Mutating a minibinder against a Lactobacillales terminase

The target is a terminase from Lactobacillales, possibly a single domain of it: MDRELNKQEQDFVAFLVAGDTQRQAYLKAFKQATRWKETTVDNRASKLFNSDEVQARYRDLLKQAKDAASNMAIWSREQAFSEYEWLKNQAKSDIEEQGVRQANSNAFLGAIEGMNNMAFRDIELADKKLKLEIEKLQAENQEDEMTITGFVFDRGAIDERT

The starting design is a 66-residue minibinder: MSEEEMFEEYKKFIIKLIKRFLGTDLSDEELDEKITSFIEEGKIPLQIKTPSDIFIILVFLLQIVN

Co-folded model of the target and the binder:
Amino acid sequence: MDRELNKQEQDFVAFLVAGDTQRQAYLKAFKQATRWKETTVDNRASKLFNSDEVQARYRDLLKQAKDAASNMAIWSREQAFSEYEWLKNQAKSDIEEQGVRQANSNAFLGAIEGMNNMAFRDIELADKKLKLEIEKLQAENQEDEMTITGFVFDRGAIDERT
Amino acid sequence: MSEEEMFEEYKKFIIKLIKRFLGTDLSDEELDEKITSFIEEGKIPLQIKTPSDIFIILVFLLQIVN
């Protein structure tokens, strides 16, 4: 049974996971510290960060955030692929009924290109991941965050909006 | 769309993120209150400019849903 972190300590950990430095996270979580000397803030932040309960919460929260971000990125890519596939199917159906026309062939080829771009991005991501794994084996380098683009946000990646 | 309407749509989007990816027992009204509070506290950004903003949002949404 770990001791419970108070609200300020929980906020400190959340700001750290979100990407703030120890100093920044401490100043945001413990607002009275803004009046203290920088060295005092740094010492307090380091001591708190290295405590057992903060370390445990930090690792747990970081893992949960990474898992959520990964699931969101996979889902948004699947959503984009699904929309292209829908367009491909509609254009194909129109070609079957009316023959090849400029509009339906353009839509069909555009949808195929979109689907292919999703596959190309998967290859790019896999290559980057491999390079980072090689660096990790040589120099203890880590990739701590997953990038989620604002493009996904604007495209309504969350079906529940409608 | 007014600034107030945009803010409400932004919060609705965040609520959908919670329900879709994190799950919650909280009502929409409870979520709206907590999200508004976190925005006022500077924990959740008012807009998404970069992919890092989305990650920041997820971190604090996890604080909301426990």

All structures and binding effects described here are computed predictions rather than laboratory measurements.

K43→R + P51→W, applied to the starting design, yields a looser predicted binder. In the binder's loop, R43 keeps the lysine's salt bridge to target D11 but leaves target F15. On binder helix 3, W51 reaches target M72, A73 and F153, where proline had no lasting contact. The binder shifts, however, and its E41 loses a salt bridge to target K7, so the losses may outweigh the new packing.

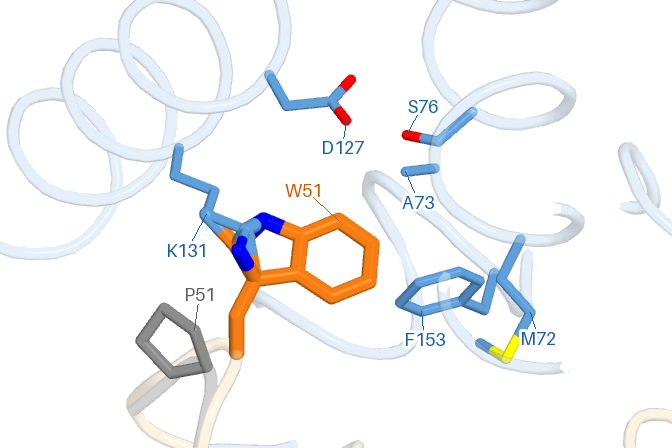
P51→W near target M72, A73 and F153, with the old binder laid onto the new pose; the old side chain is gray, the new one orange and the target's residues blue. Only one of the repeated predictions is pictured each time, with dashes for its possible hydrogen bonds; some don't hold up in repeat predictions, and the text doesn't count them.

Consider K43→R + T50→D, which is predicted to worsen binding greatly. Arginine again pairs with target D11 and gives up target F15, while staying near the positive charge of target K7. Binder loop position 50 has no stable target contact before or after, so the contacts hardly explain so large a drop.

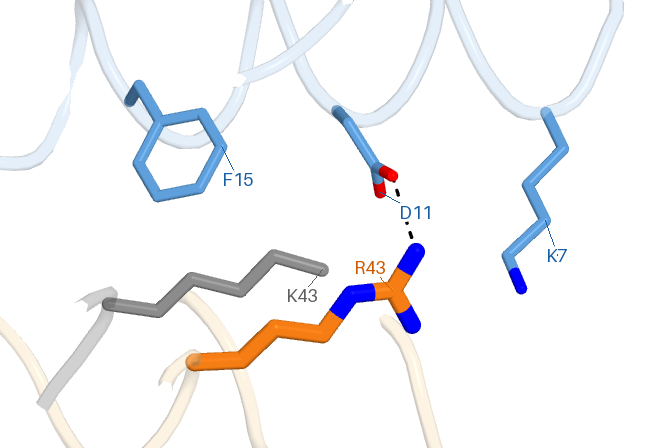
K43→R beside target K7, D11 and F15.

If K16→H + I48→T goes ahead, the running best, still the starting design, is expected to remain the better binder. Neither position, on binder helix 1 and in a loop respectively, holds the target steadily in either form. The binder moves, but no direct contact accounts for the result.

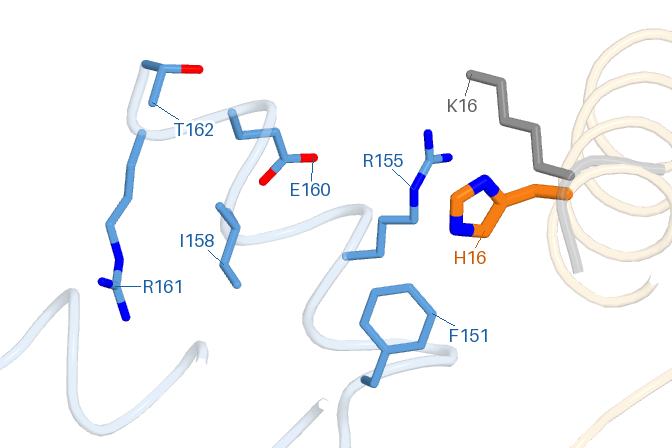
K16→H with target F151, R155, I158 and E160.

The L62→I + N66→Q variant's predicted engagement with the target intensifies. On binder helix 3, isoleucine lies against target L61, Q64 and A65, as leucine did. At the binder's C-terminus, Q66 forms hydrogen bonds to target R57 and Q64 that asparagine lacked. Glutamine's extra methylene plausibly supplies the reach, although the two mutations are not separated here. Both are carried forward in the new running best.

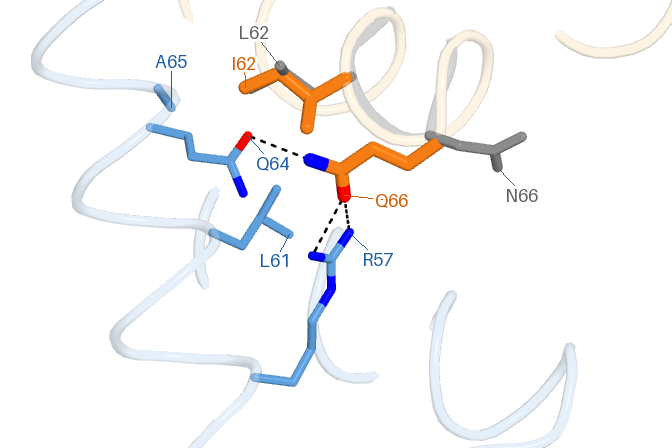
L62→I + N66→Q among target R57, L61, Q64 and A65.

F21→D + F55→V, applied to this new running best, yields a far looser predicted binder. F21, on binder helix 1, had rested on target N71, M72 and W75, and F55, on helix 3, on target V17, A65 and K66. The variant cannot be placed reliably, so its contacts are unknown. Trading these rings for a charge and a small branched group probably removes important nonpolar packing.

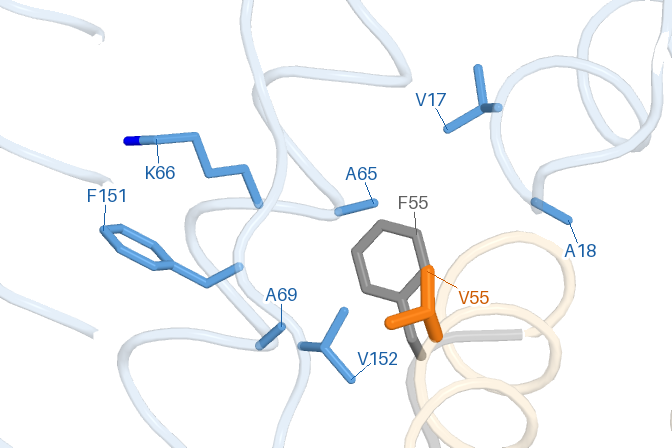
F55→V with target V17, A65 and K66.

Consider I14→L + I56→R, which tends to improve computed binding. Binder position 14 stays off the interface. On helix 3, I56 met only target A18; arginine keeps that contact, adds target F15 and forms a salt bridge with target D20, despite the nearby positive charge of target K28. Its long aliphatic stem and charged tip seem suited to this mixed surface. Binder V59 also gains target A18. Both mutations join the running best.

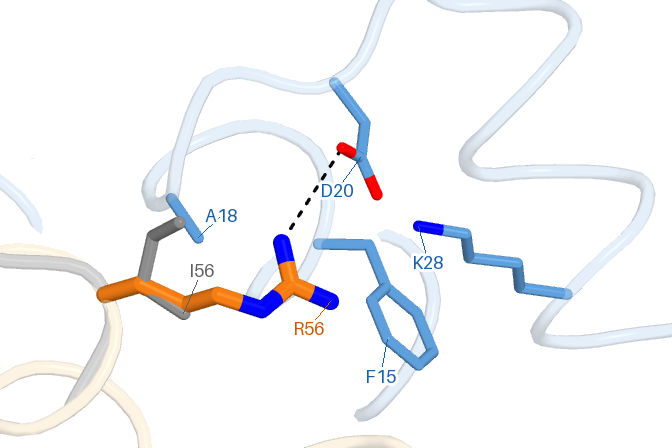
I56→R near target F15, A18, D20 and K28, with the old binder laid onto the new pose.

If R20→K + I54→L goes ahead, the running best is expected to be roughly matched. Binder K20 leans on target W75 as arginine did. On helix 3, L54 retains target M72 but releases target F151 and V152 as the binder shifts, suggesting that those loop contacts are dispensable. Neither mutation is kept.

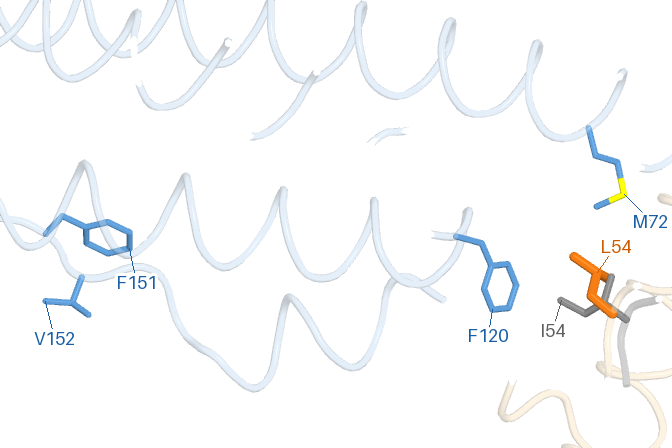
I54→L with target M72, F151 and V152.

The L22→I + Q63→M variant's modelled engagement remains about steady. Binder position 22 only grazes target A68 either way. M63 settles against target Q10 and A14, which glutamine merely brushed, while binder F13 loses target F153 and binder R56 loses target F15. Gains and losses may cancel, and the running best stands.

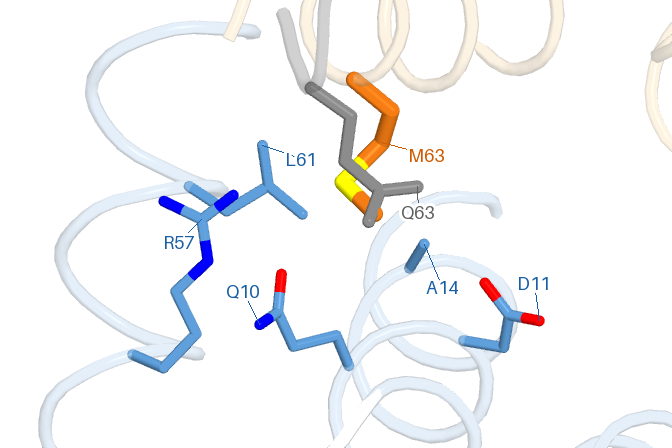
Q63→M beside target Q10, D11 and A14.

R20→N + K43→R, applied to the running best, yields a looser binder in the prediction. This time R43 preserves the lysine's contacts, but the short N20 scarcely reaches target W75, and the binder shifts. Since arginine and lysine both cover that ring, binder position 20 may need a long side chain.

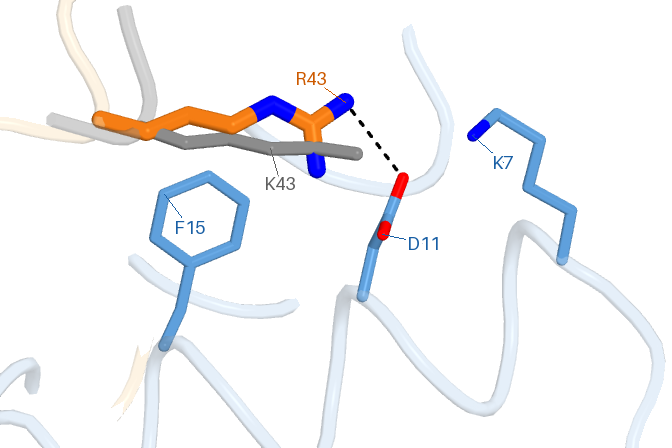
K43→R with target K7, D11 and F15.

Consider F60→A + Q63→S, which sharply worsens predicted binding. On binder helix 3, F60 covered target A14 and F15, and alanine holds neither. S63 only skims target A14 and R57, and the binder changes position. Because Q63 was already marginal, losing the aromatic ring is the likelier cause.

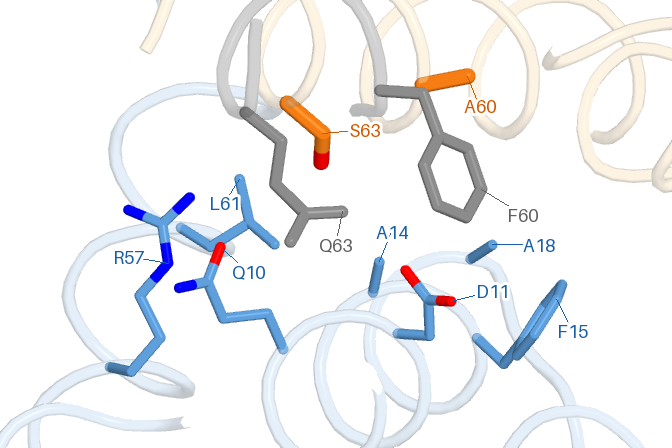
F60→A + Q63→S near target A14, F15 and R57.

If F21→H + G42→K goes ahead, the running best is predicted to be much the better binder. Histidine offers a smaller, more polar ring to target N71, M72 and W75, while lysine adds bulk and charge where a loop glycine brushed target F15. No dependable arrangement emerges, as with the earlier variant that replaced F21, which implicates that residue without isolating it.

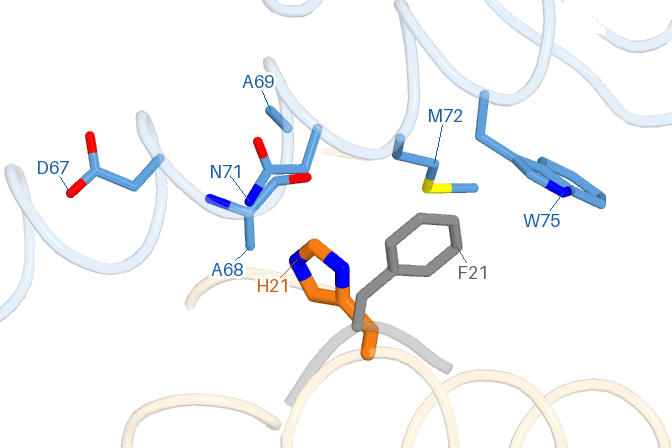
F21→H near target N71, M72 and W75, with the variant laid onto the earlier design's pose.

The L17→H + I54→Q variant's computed engagement fades. Binder L17 and I54 both pressed against target M72. In the shifted complex, H17 hardly meets it and Q54 has no lasting partner. Given that leucine was tolerated at 54, this methionine appears to prefer nonpolar neighbours.

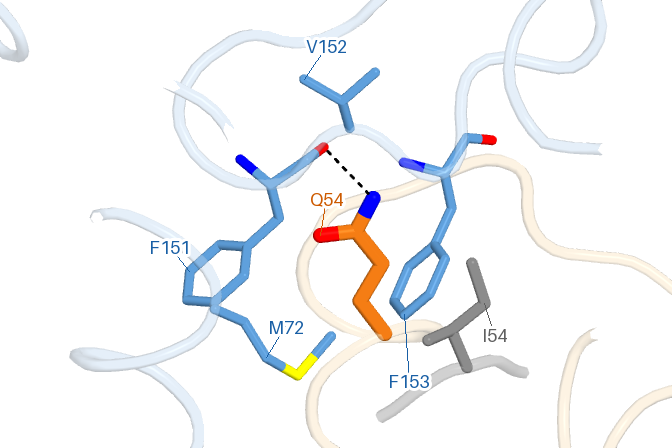
I54→Q with target M72, F151 and V152.

F55→Y + V59→I, applied to the running best, yields a much looser modelled binder. Binder F55 spanned target V17, A65, K66 and I148, whereas tyrosine retains only A65. I59 keeps valine's contacts with target A14, V17, A18 and L61. The added hydroxyl probably fits poorly in a largely nonpolar site, though crowding by isoleucine may contribute.

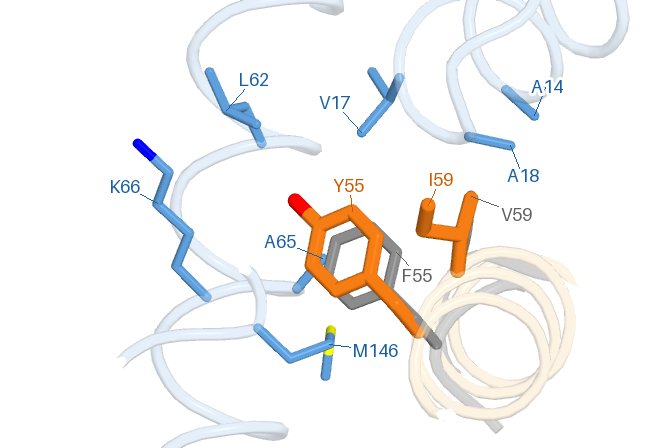
F55→Y + V59→I among target A14, V17, A18, A65 and K66.

Consider L58→F + V59→L, which tends to worsen predicted binding. Both larger residues keep their partners, F58 lying on target A68, A69 and M72. Binder Q63 gains hydrogen bonds to target R57 and the backbone of target Q10, but binder R56 no longer rests on target F15 and A18. Extra bulk against this alanine-rich surface may disturb the seating of helix 3.

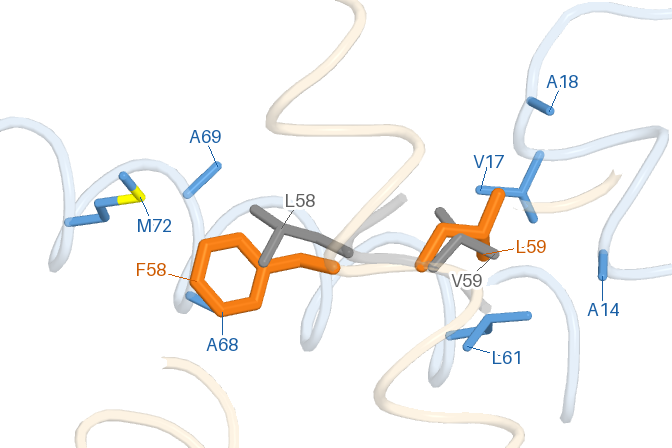
L58→F + V59→L with target A14, V17, A18, A68, A69 and M72.

If K43→H + F55→N goes ahead, the running best is expected to bind far better than the variant. H43 stays on target F15, with a hydrogen bond to target D11 replacing the salt bridge. N55 bonds to the backbone of target V17 and A18 as the binder shifts. These polar contacts seem a poor substitute for phenylalanine's broad packing.

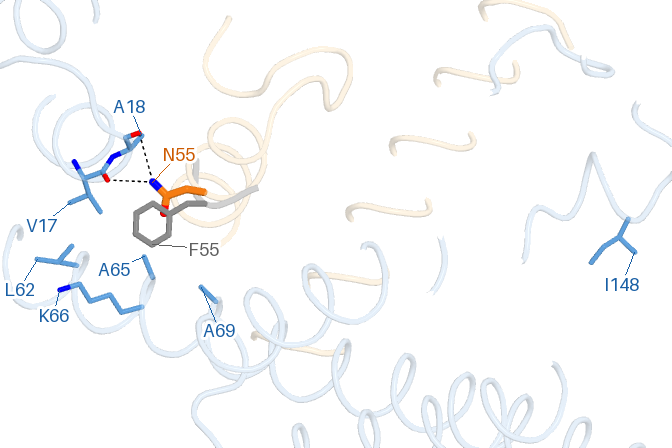
F55→N beside target V17, A18, A65 and K66.

The K43→R + Q63→W variant's predicted engagement fades steeply. R43 keeps the lysine's partners and W63 leans on target Q10, but binder F13, R56 and V59 lose target F153, F15 and A18, respectively. The rigid indole may be too bulky where flexible methionine was tolerated, although K43→R has also accompanied earlier losses.

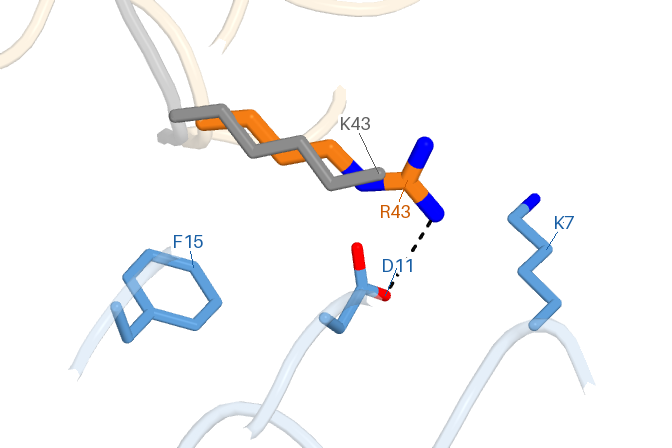
K43→R near target K7, D11 and F15.

Q63→P + Q66→N, applied to the running best, yields a far looser computed binder. P63 meets target L61, but proline lacks a backbone amide hydrogen and may distort the end of helix 3. The binder shifts, and N66 bonds to target Q64 while missing target R57, consistent with glutamine's reach being useful.

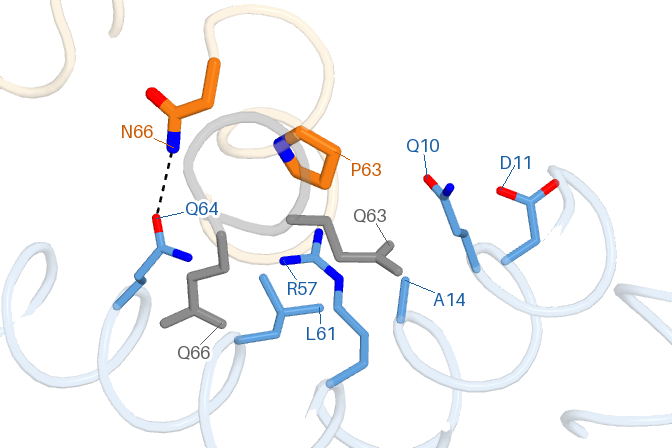
Q63→P + Q66→N with target R57, L61 and Q64.

Consider L22→R + K43→E, which greatly worsens modelled binding. R22 gains a hydrogen bond to target Q64. E43 remains on target F15 but abandons target D11 for a salt bridge with target K28, close to the negative charge of target D20. The charge reversal may drive the accompanying shift of the binder. Neither mutation is kept.

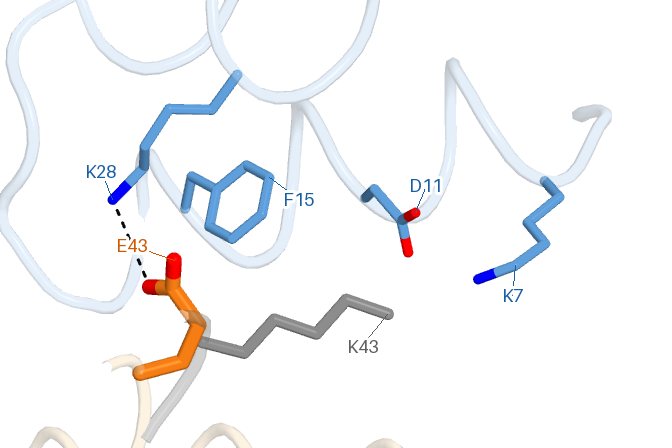
K43→E among target K7, D11, F15 and K28.

The best design overall carries I14→L + I56→R + L62→I + N66→Q, has a confidently modelled interface and is predicted to bind better than the start: MSEEEMFEEYKKFLIKLIKRFLGTDLSDEELDEKITSFIEEGKIPLQIKTPSDIFRILVFLIQIVQ

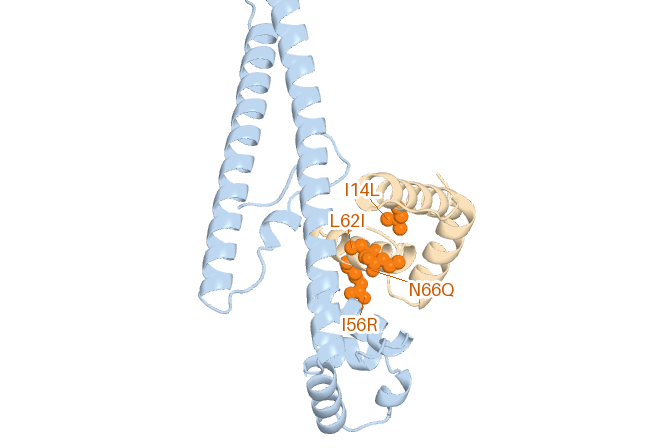
The whole final complex, with the target pale blue, the binder pale orange and the side chains that differ from the start as orange spheres.

The predictions favor a closely fitted nonpolar face on binder helix 3, although paired mutations make each residue's role an inference. Phenylalanine suits position 55, against target V17, A65 and K66, and position 60, against target A14 and F15, with moderately sized L58, V59 and I62 alongside. Around target M72 and W75, they favor binder F21, aliphatic residues at 17 and 54, and a long side chain at 20.

Around this core, the predictions favor polar side chains with reach: binder K43 for target D11, binder R56 for target D20, and binder Q66 for target R57 and Q64. They disfavor shrinking the interface phenylalanines or making them polar, enlarging 58 and 59 together, and placing proline or tryptophan at 63. Every variant that replaces binder K43, even with arginine, is predicted to bind less well.